Student: The site on this target, an NADH:ubiquinone oxidoreductase 30kDa subunit domain-containing protein from a Spirochaetota bacterium, combines exposed strand backbone, both kinds of charge and a neighbouring helix. How does a nanobody satisfy them all?

The target: MKTESIVTVLQNKLGSHIQASREKITNYGNGINRVTLWISIDRESFHSAIAILKTMGRLHISTPMPYKEYEDRIELIYPFALKEKDTKFSEIMVIISVDIPKDDLKIRTITDIVPGALFMERETMEMIGVEIEDIPDPRRLFTGNYLPDGVYPLRTPKSKESMQ

The starting nanobody: QVQLQESGGGLVQAGGSLRLTCALSERLLVGWFMGWFRQPPGKEREFVASLNSNDGRTHYTDSVKGRFTISRDNAENTLYLQMNSLKTEDTAVYYCAANRGYYFDSPEEFNYWGQGTQVTVSS

A model of the two together, with the target as the first chain:
């Protein structure tokens, strides 16, 4: 499956909600190439985009889940491996980026589409403080009761960010 | 990280032509402007030309319209600037750049830059 076909299908169904995309081909020198496709999608269409990707083949999520913090938002990064049905060879890394505004830190779970995302989404809630709506098991994984509520070990304090 | 690398600069007589090439480490598919900027001696970096990844629409600063052509080759993942009818005032360091969003000519809005290539036009 070509990355242009993935982007075209998503654009046809979601239009301008697909904000940006880029691709990279990494050649490991042993006849194996890895194709990585980055797609930026707004929060409103995020769940729909993952559902559309699921129709294209086997969709697995990789760990860890990266994030990037900006002055006014947090960018969550969902790294998927997409394997085309009926082929032995065609695996594409599809990295979905979604921005979540800091004044409304929430996003819908995708565990109803990709159950393997549960652990990663629980980690995201616990460490970063994004509310993941409708997640089936929101219990803390790593911090337990060792940290006060609202203390998120992986986030940059807001006052330091604004000084940059 | 999108990496960009320019080549094709050099010394040329006025009225001559050069073709600048920008190799990109990634294909920019949707939502990008790719462009050329230049910094003349003693001046700030200024817009030359840009190309919209979505539809291929191009923009040019007035002083280069009709003389310069921006184009891309998706198969080679390369951006070009064809510079014809060069003038001494075209002397500058030329930069390839890329930006997410809808600003096509503001250097402060471009987040990815090449190292620059010198173009010198002699009389």
């Amino acid at each position: 499956m070509k990355t242009e076909s993935i982007v075209t299908v998503l654009q046809n169904k979601l239009g301008s909600h697909i904000q940006a995309s880029r691709e990279k081909i990494t050649n490991y020198g042993n006849g194996i190439n890895r194709v990585t496709l980055w797609i930026s999608i707004d929060r409103e269409s995020f769940h729909s985009a993952i559902a559309i990707l699921k129709t294209m083949g086997r969709l697995h999520i990789s760990t860890p889940m990266p994030y990037k913090e900006y002055e006014d938002r947090i960018e969550l990064i969902y790294p998927f491996a997409l394997k085309e049905k009926d082929t032995k060879f065609s695996e594409i890394m599809v990295i979905i980026s979604v921005d979540i505004p800091k004044d409304d830190l929430k996003i819908r779970t995708i565990t109803d589409i990709v159950p393997g995302a549960l652990f990663m989404e629980r980690e995201t809630m616990e460490m970063i403080g994004v509310e993941i709506e409708d997640i089936p098991d929101p219990r803390r994984l790593f911090t337990g009761n060792y940290l006060p509520d609202g203390v998120y070990p992986l986030r940059t304090p807001k006052s330091k960010e604004s000084m940059q | 990280q999108v990496q960009l690398q320019e080549s094709g600069g050099g010394l040329v007589q006025a009225g001559g032509s050069l073709r600048l090439t920008c190799a990109l480490s990634e294909r920019l598919l949707v939502g990008w402007f790719m462009g050329w900027f230049r910094q003349p001696p003693g001046k700030e970096r200024e817009f030359v030309a840009s190309l919209n990844s979505n539809d291929g629409r191009t923009h040019y600063t007035d002083s280069v319209k009709g003389r310069f052509t921006i184009s891309r080759d998706n198969a080679e993942n390369t951006l070009y600037l064809q510079m014809n009818s060069l003038k001494t005032e075209d002397t500058a360091v030329y930069y390839c750049a890329a930006n997410r969003g809808y600003y096509f000519d503001s250097p402060e809005e471009f987040n990815y830059w090449g190292q620059g290539t010198q173009v010198t036009v002699s009389s």

Tutor: Its CDR1 loop pairs with the backbone of target Ser21 and Glu23, with side chains reaching around them. Numbering is sequential along each chain, not by antibody convention. Structures and binding outcomes here are all computed predictions, not measurements. Each trial builds on the incumbent, the best design so far.

Student: With aspartate in place of binder Glu26 and glutamine in place of Leu28, does the hold change?

Tutor: Yes, the predicted hold is far weaker. Glu26 forms a salt bridge with target Arg22 and lies against Lys24, while Leu28 rests on Arg22. The variant has no reliable pose; shorter reach or lost hydrophobic cover could be responsible.

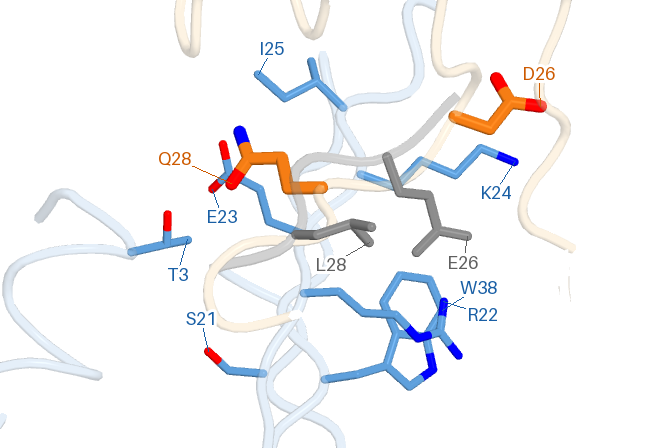
Asp26 and Gln28 overlaid on the earlier pose near target Arg22 and Lys24, with old side chains gray, new ones orange and target residues blue. Dashes in these pictures mark polar contacts in a single prediction; the text counts only contacts that most of the models share.

Student: If I put valine in place of Arg100, in CDR3, does binding go down?

Tutor: No, predicted binding holds steady. Valine keeps the contact with target Ala20 but drops the hydrogen bond to Ser40, which seems dispensable. Binder Leu28 also loses contact with Arg22. We keep the starting design.

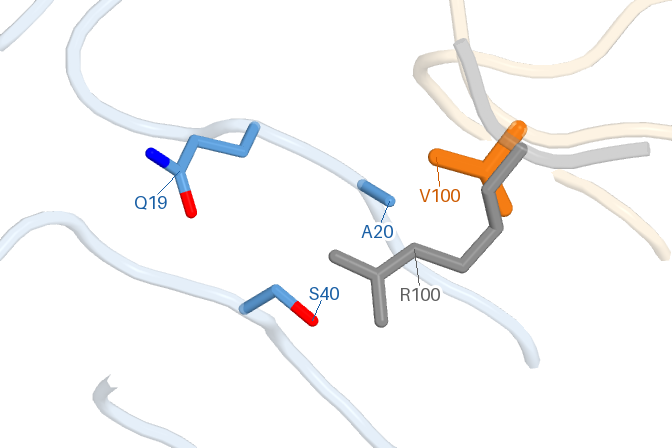
Valine replacing Arg100 beside target Ala20 and Ser40.

Student: Would tyrosine in place of Glu26, with serine in place of Val30, beat the incumbent?

Tutor: Probably not; it is predicted to fall far short. Tyrosine removes the charge facing target Arg22, and serine removes a nonpolar group lying against Gln11 and Ala20. No credible pose emerges, and either change could be to blame.

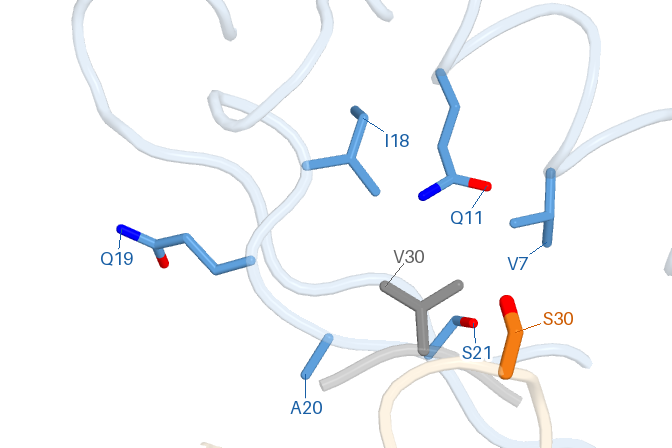
Ser30 overlaid on the earlier pose near target Gln11, Ala20 and Ser21.

Student: Will methionine in place of Leu29, with serine in place of Tyr103, engage the target more strongly?

Tutor: Yes, more strongly in the prediction, making this the incumbent. Leucine touches target Ser21, Arg22 and Glu23. The longer, flexible methionine keeps the backbone bond to Ser21 and trades Glu23 for helix residues Glu4 and Val7. Binder Arg27 gains a hydrogen bond to Thr3. Position 103 has no lasting target contact either way, so methionine is the likelier cause, though it is not tested alone.

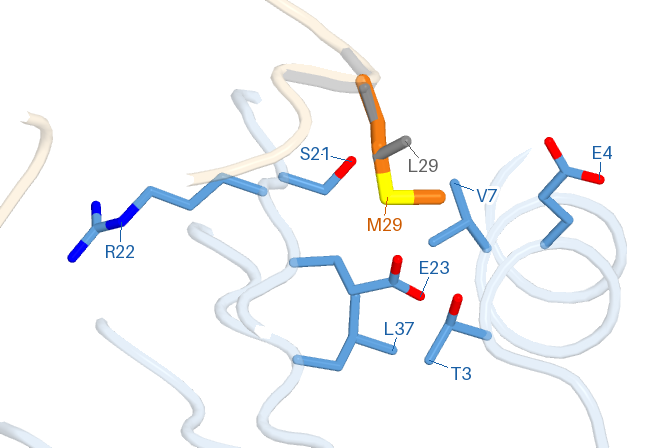
Methionine replacing Leu29 among target Glu4, Val7, Ser21 and Arg22.

Student: Does alanine in place of Glu109 damage the interface?

Tutor: No, it likely benefits binding, and it is carried forward. Neither side chain at this CDR3 position steadily touches the target, so contacts do not explain the gain.

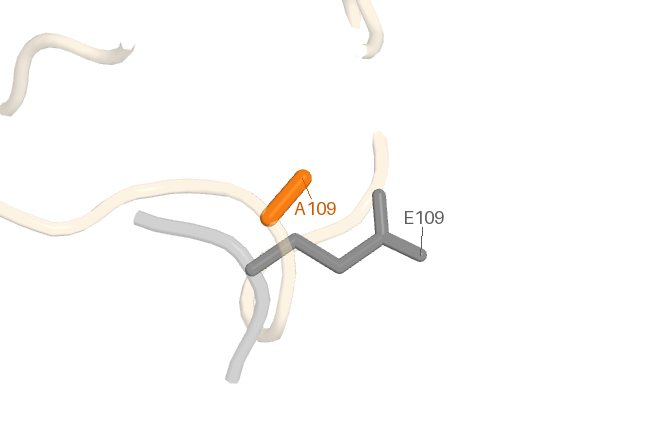
Alanine replacing Glu109, with no target residue close enough to draw.

Student: Is lysine in place of Arg57 predicted to strengthen or weaken binding?

Tutor: Neither; predicted binding stays about the same. This CDR2 change conserves charge at a position without steady target contact. Arg57 stays.

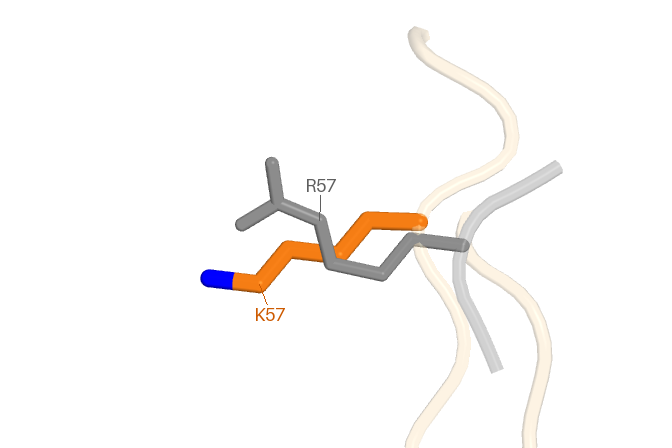
Lysine replacing Arg57, with no target residue within drawing range.

Student: With threonine in place of Gly31, does the nanobody hold on differently?

Tutor: Yes, it is predicted to lose its hold badly. Glycine only grazes target Gln19 and Ala20, yet threonine leaves no trustworthy pose. Perhaps there is no room for a side chain, or the loop needs glycine's backbone freedom.

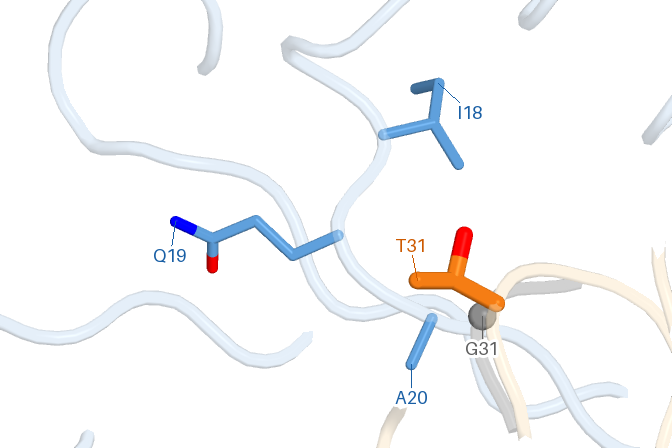
Threonine replacing Gly31 near target Ile18, Gln19 and Ala20.

Student: If I try valine in place of Arg100 on the current incumbent, does binding drop?

Tutor: No, the prediction is level again. The bond to target Ser40 goes, and valine just brushes Ala20, suggesting that arginine contributes little. The incumbent stands.

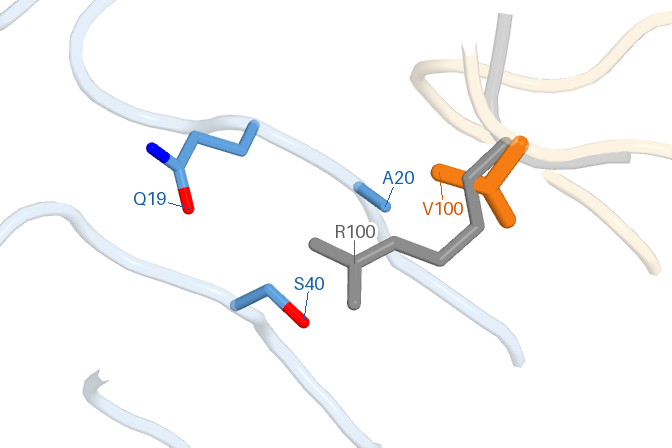
Valine replacing Arg100 near target Gln19, Ala20 and Ser40.

Student: Would lysine in place of Gly31, plus glutamine in place of Trp32, come out ahead?

Tutor: Probably not; it is predicted to trail far behind. Tryptophan hydrogen-bonds to the backbone of target Ser21 and lays its ring against Arg22. The variant has no dependable pose. Losing the ring may matter, but replacing glycine could suffice.

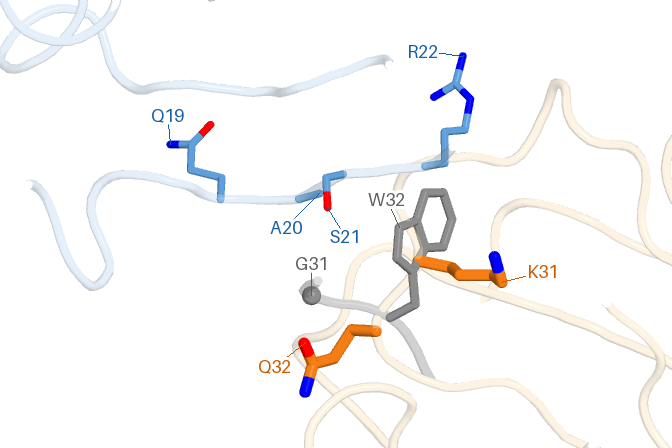
Lys31 and Gln32 overlaid on the earlier pose along target Gln19 through Arg22.

Student: Will isoleucine in place of Leu28 give stronger engagement?

Tutor: No, far weaker, by prediction. Leucine rests against target Arg22, whereas isoleucine only skims it and Ser21, although binder Met29 gains contact with Glu23 and Leu37. The residues are equally large, so branching next to the backbone probably fits poorly.

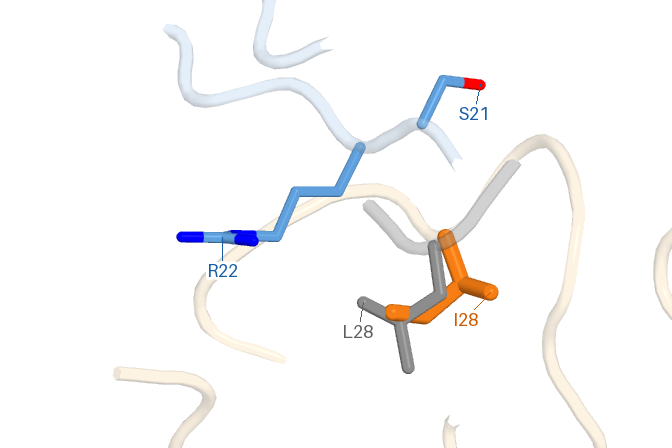
Isoleucine replacing Leu28 beside target Ser21 and Arg22.

Student: Do glycine in place of Glu26 and lysine in place of Arg100 damage the interface?

Tutor: Yes, binding likely suffers severely, and no pose is convincing. Glycine cannot form the salt bridge to target Arg22. Since position 100 tolerates valine, I suspect the loss of Glu26, though lysine is untested alone.

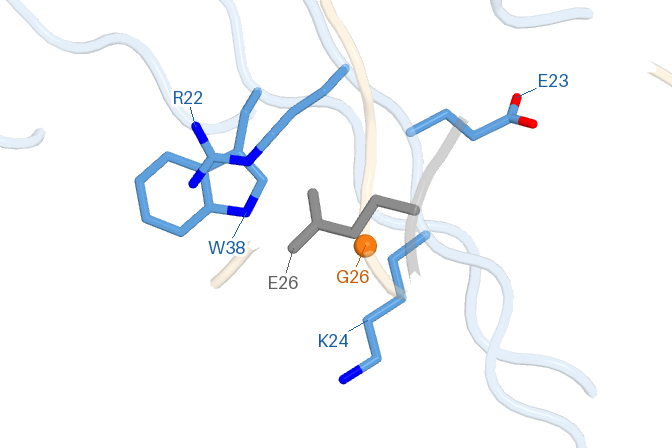
Gly26 overlaid on the earlier pose near target Arg22 and Lys24.

Student: Does threonine in place of Val30 strengthen or weaken binding?

Tutor: It is predicted to weaken it. Threonine keeps the backbone bonds to target Ser21 and the contact with Ala20, and adds hydrogen bonds to Gln11 and Ser21. These may not repay stripping water from its hydroxyl, where valine simply nestles against Gln11.

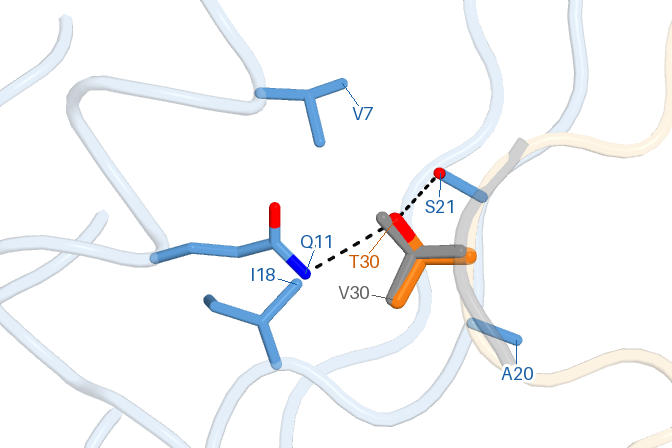
Threonine replacing Val30 among target Gln11, Ala20 and Ser21.

Student: With leucine back in place of Met29, and glycine in place of Tyr102, does the hold change?

Tutor: Yes, the modelled hold loosens. Leucine returns to target Glu23 and gives up Thr3, Glu4 and Val7, while binder Arg27 loses its bond to Thr3. That supports the value of reaching the helix, although glycine at 102, without steady target contact, could contribute.

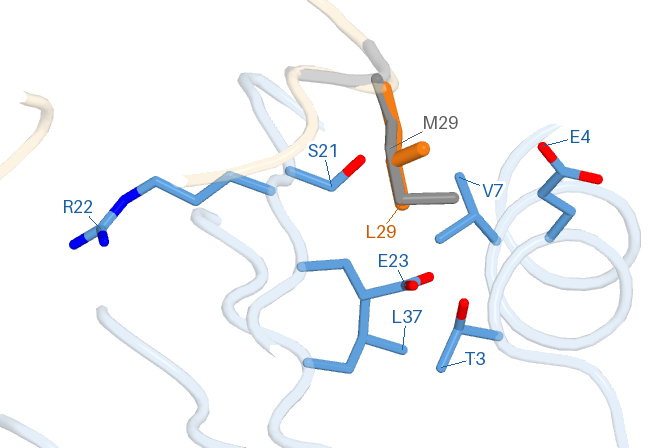
Leucine replacing Met29 near target Thr3, Glu4, Val7 and Glu23.

Student: If I combine valine in place of Arg100 with lysine in place of Tyr102, does binding go down?

Tutor: No, predicted binding goes up, and both changes join the incumbent. Valine touches target Ala20 without bonding to Ser40. It is neutral alone, which points to lysine or the combination. Position 102 has no steady target contact before or after, so the mechanism is unclear.

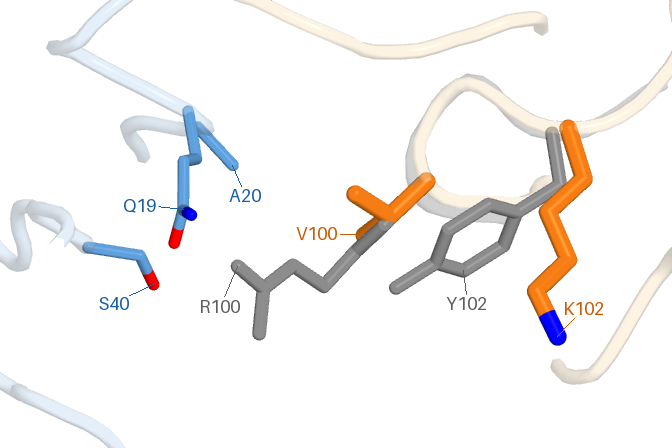
Val100 and Lys102 replacing arginine and tyrosine, with target Gln19, Ala20 and Ser40 drawn.

Student: Would asparagine in place of Arg27, with arginine in place of Met29, beat the incumbent?

Tutor: Probably not; it is predicted to be far worse. Arg27 forms salt bridges with target Glu4 and Glu23 and bonds to Thr3; asparagine keeps only the backbone bond to Glu23. Arg29 takes over the salt bridges but loses methionine's contacts with Thr3, Val7 and Arg22. Relocating the charge apparently cannot replace that fit.

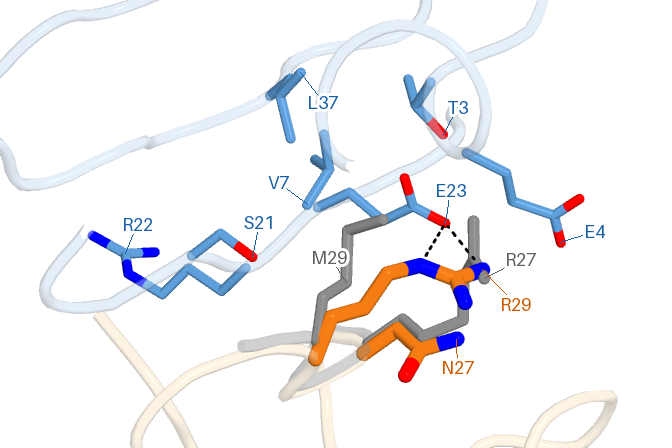
Asn27 and Arg29 replacing arginine and methionine near target Glu4, Val7 and Glu23.

Student: Which design is best overall?

Tutor: The one carrying Met29, Val100, Lys102, Ser103 and Ala109. Its predicted binding is far better than the start's, with moderate confidence in the interface.

Its sequence: QVQLQESGGGLVQAGGSLRLTCALSERLMVGWFMGWFRQPPGKEREFVASLNSNDGRTHYTDSVKGRFTISRDNAENTLYLQMNSLKTEDTAVYYCAANVGKSFDSPEAFNYWGQGTQVTVSS

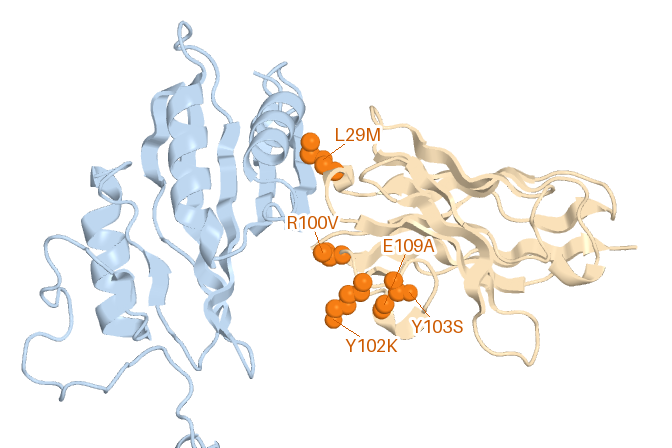
The final complex, with the target pale blue, the binder pale orange and side chains differing from the start as orange spheres.

Student: So what does this target want from a binder?

Tutor: The predictions favor a CDR1 whose backbone pairs with target Ser21 and Glu23. Around target Arg22, they favor glutamate at binder position 26, leucine at 28 and tryptophan at 32. Arginine at 27 meets the target's acidic Glu4 and Glu23, a long nonpolar methionine at 29 reaches the helix, and valine at 30 sits against Val7, Gln11 and Ala20. Some of these preferences rest on paired changes, and the gains from CDR3 changes remain unexplained.

They argue against a side chain at 31, isoleucine at 28, a hydroxyl at 30, removing or shortening Glu26, and moving the positive charge from 27 to 29.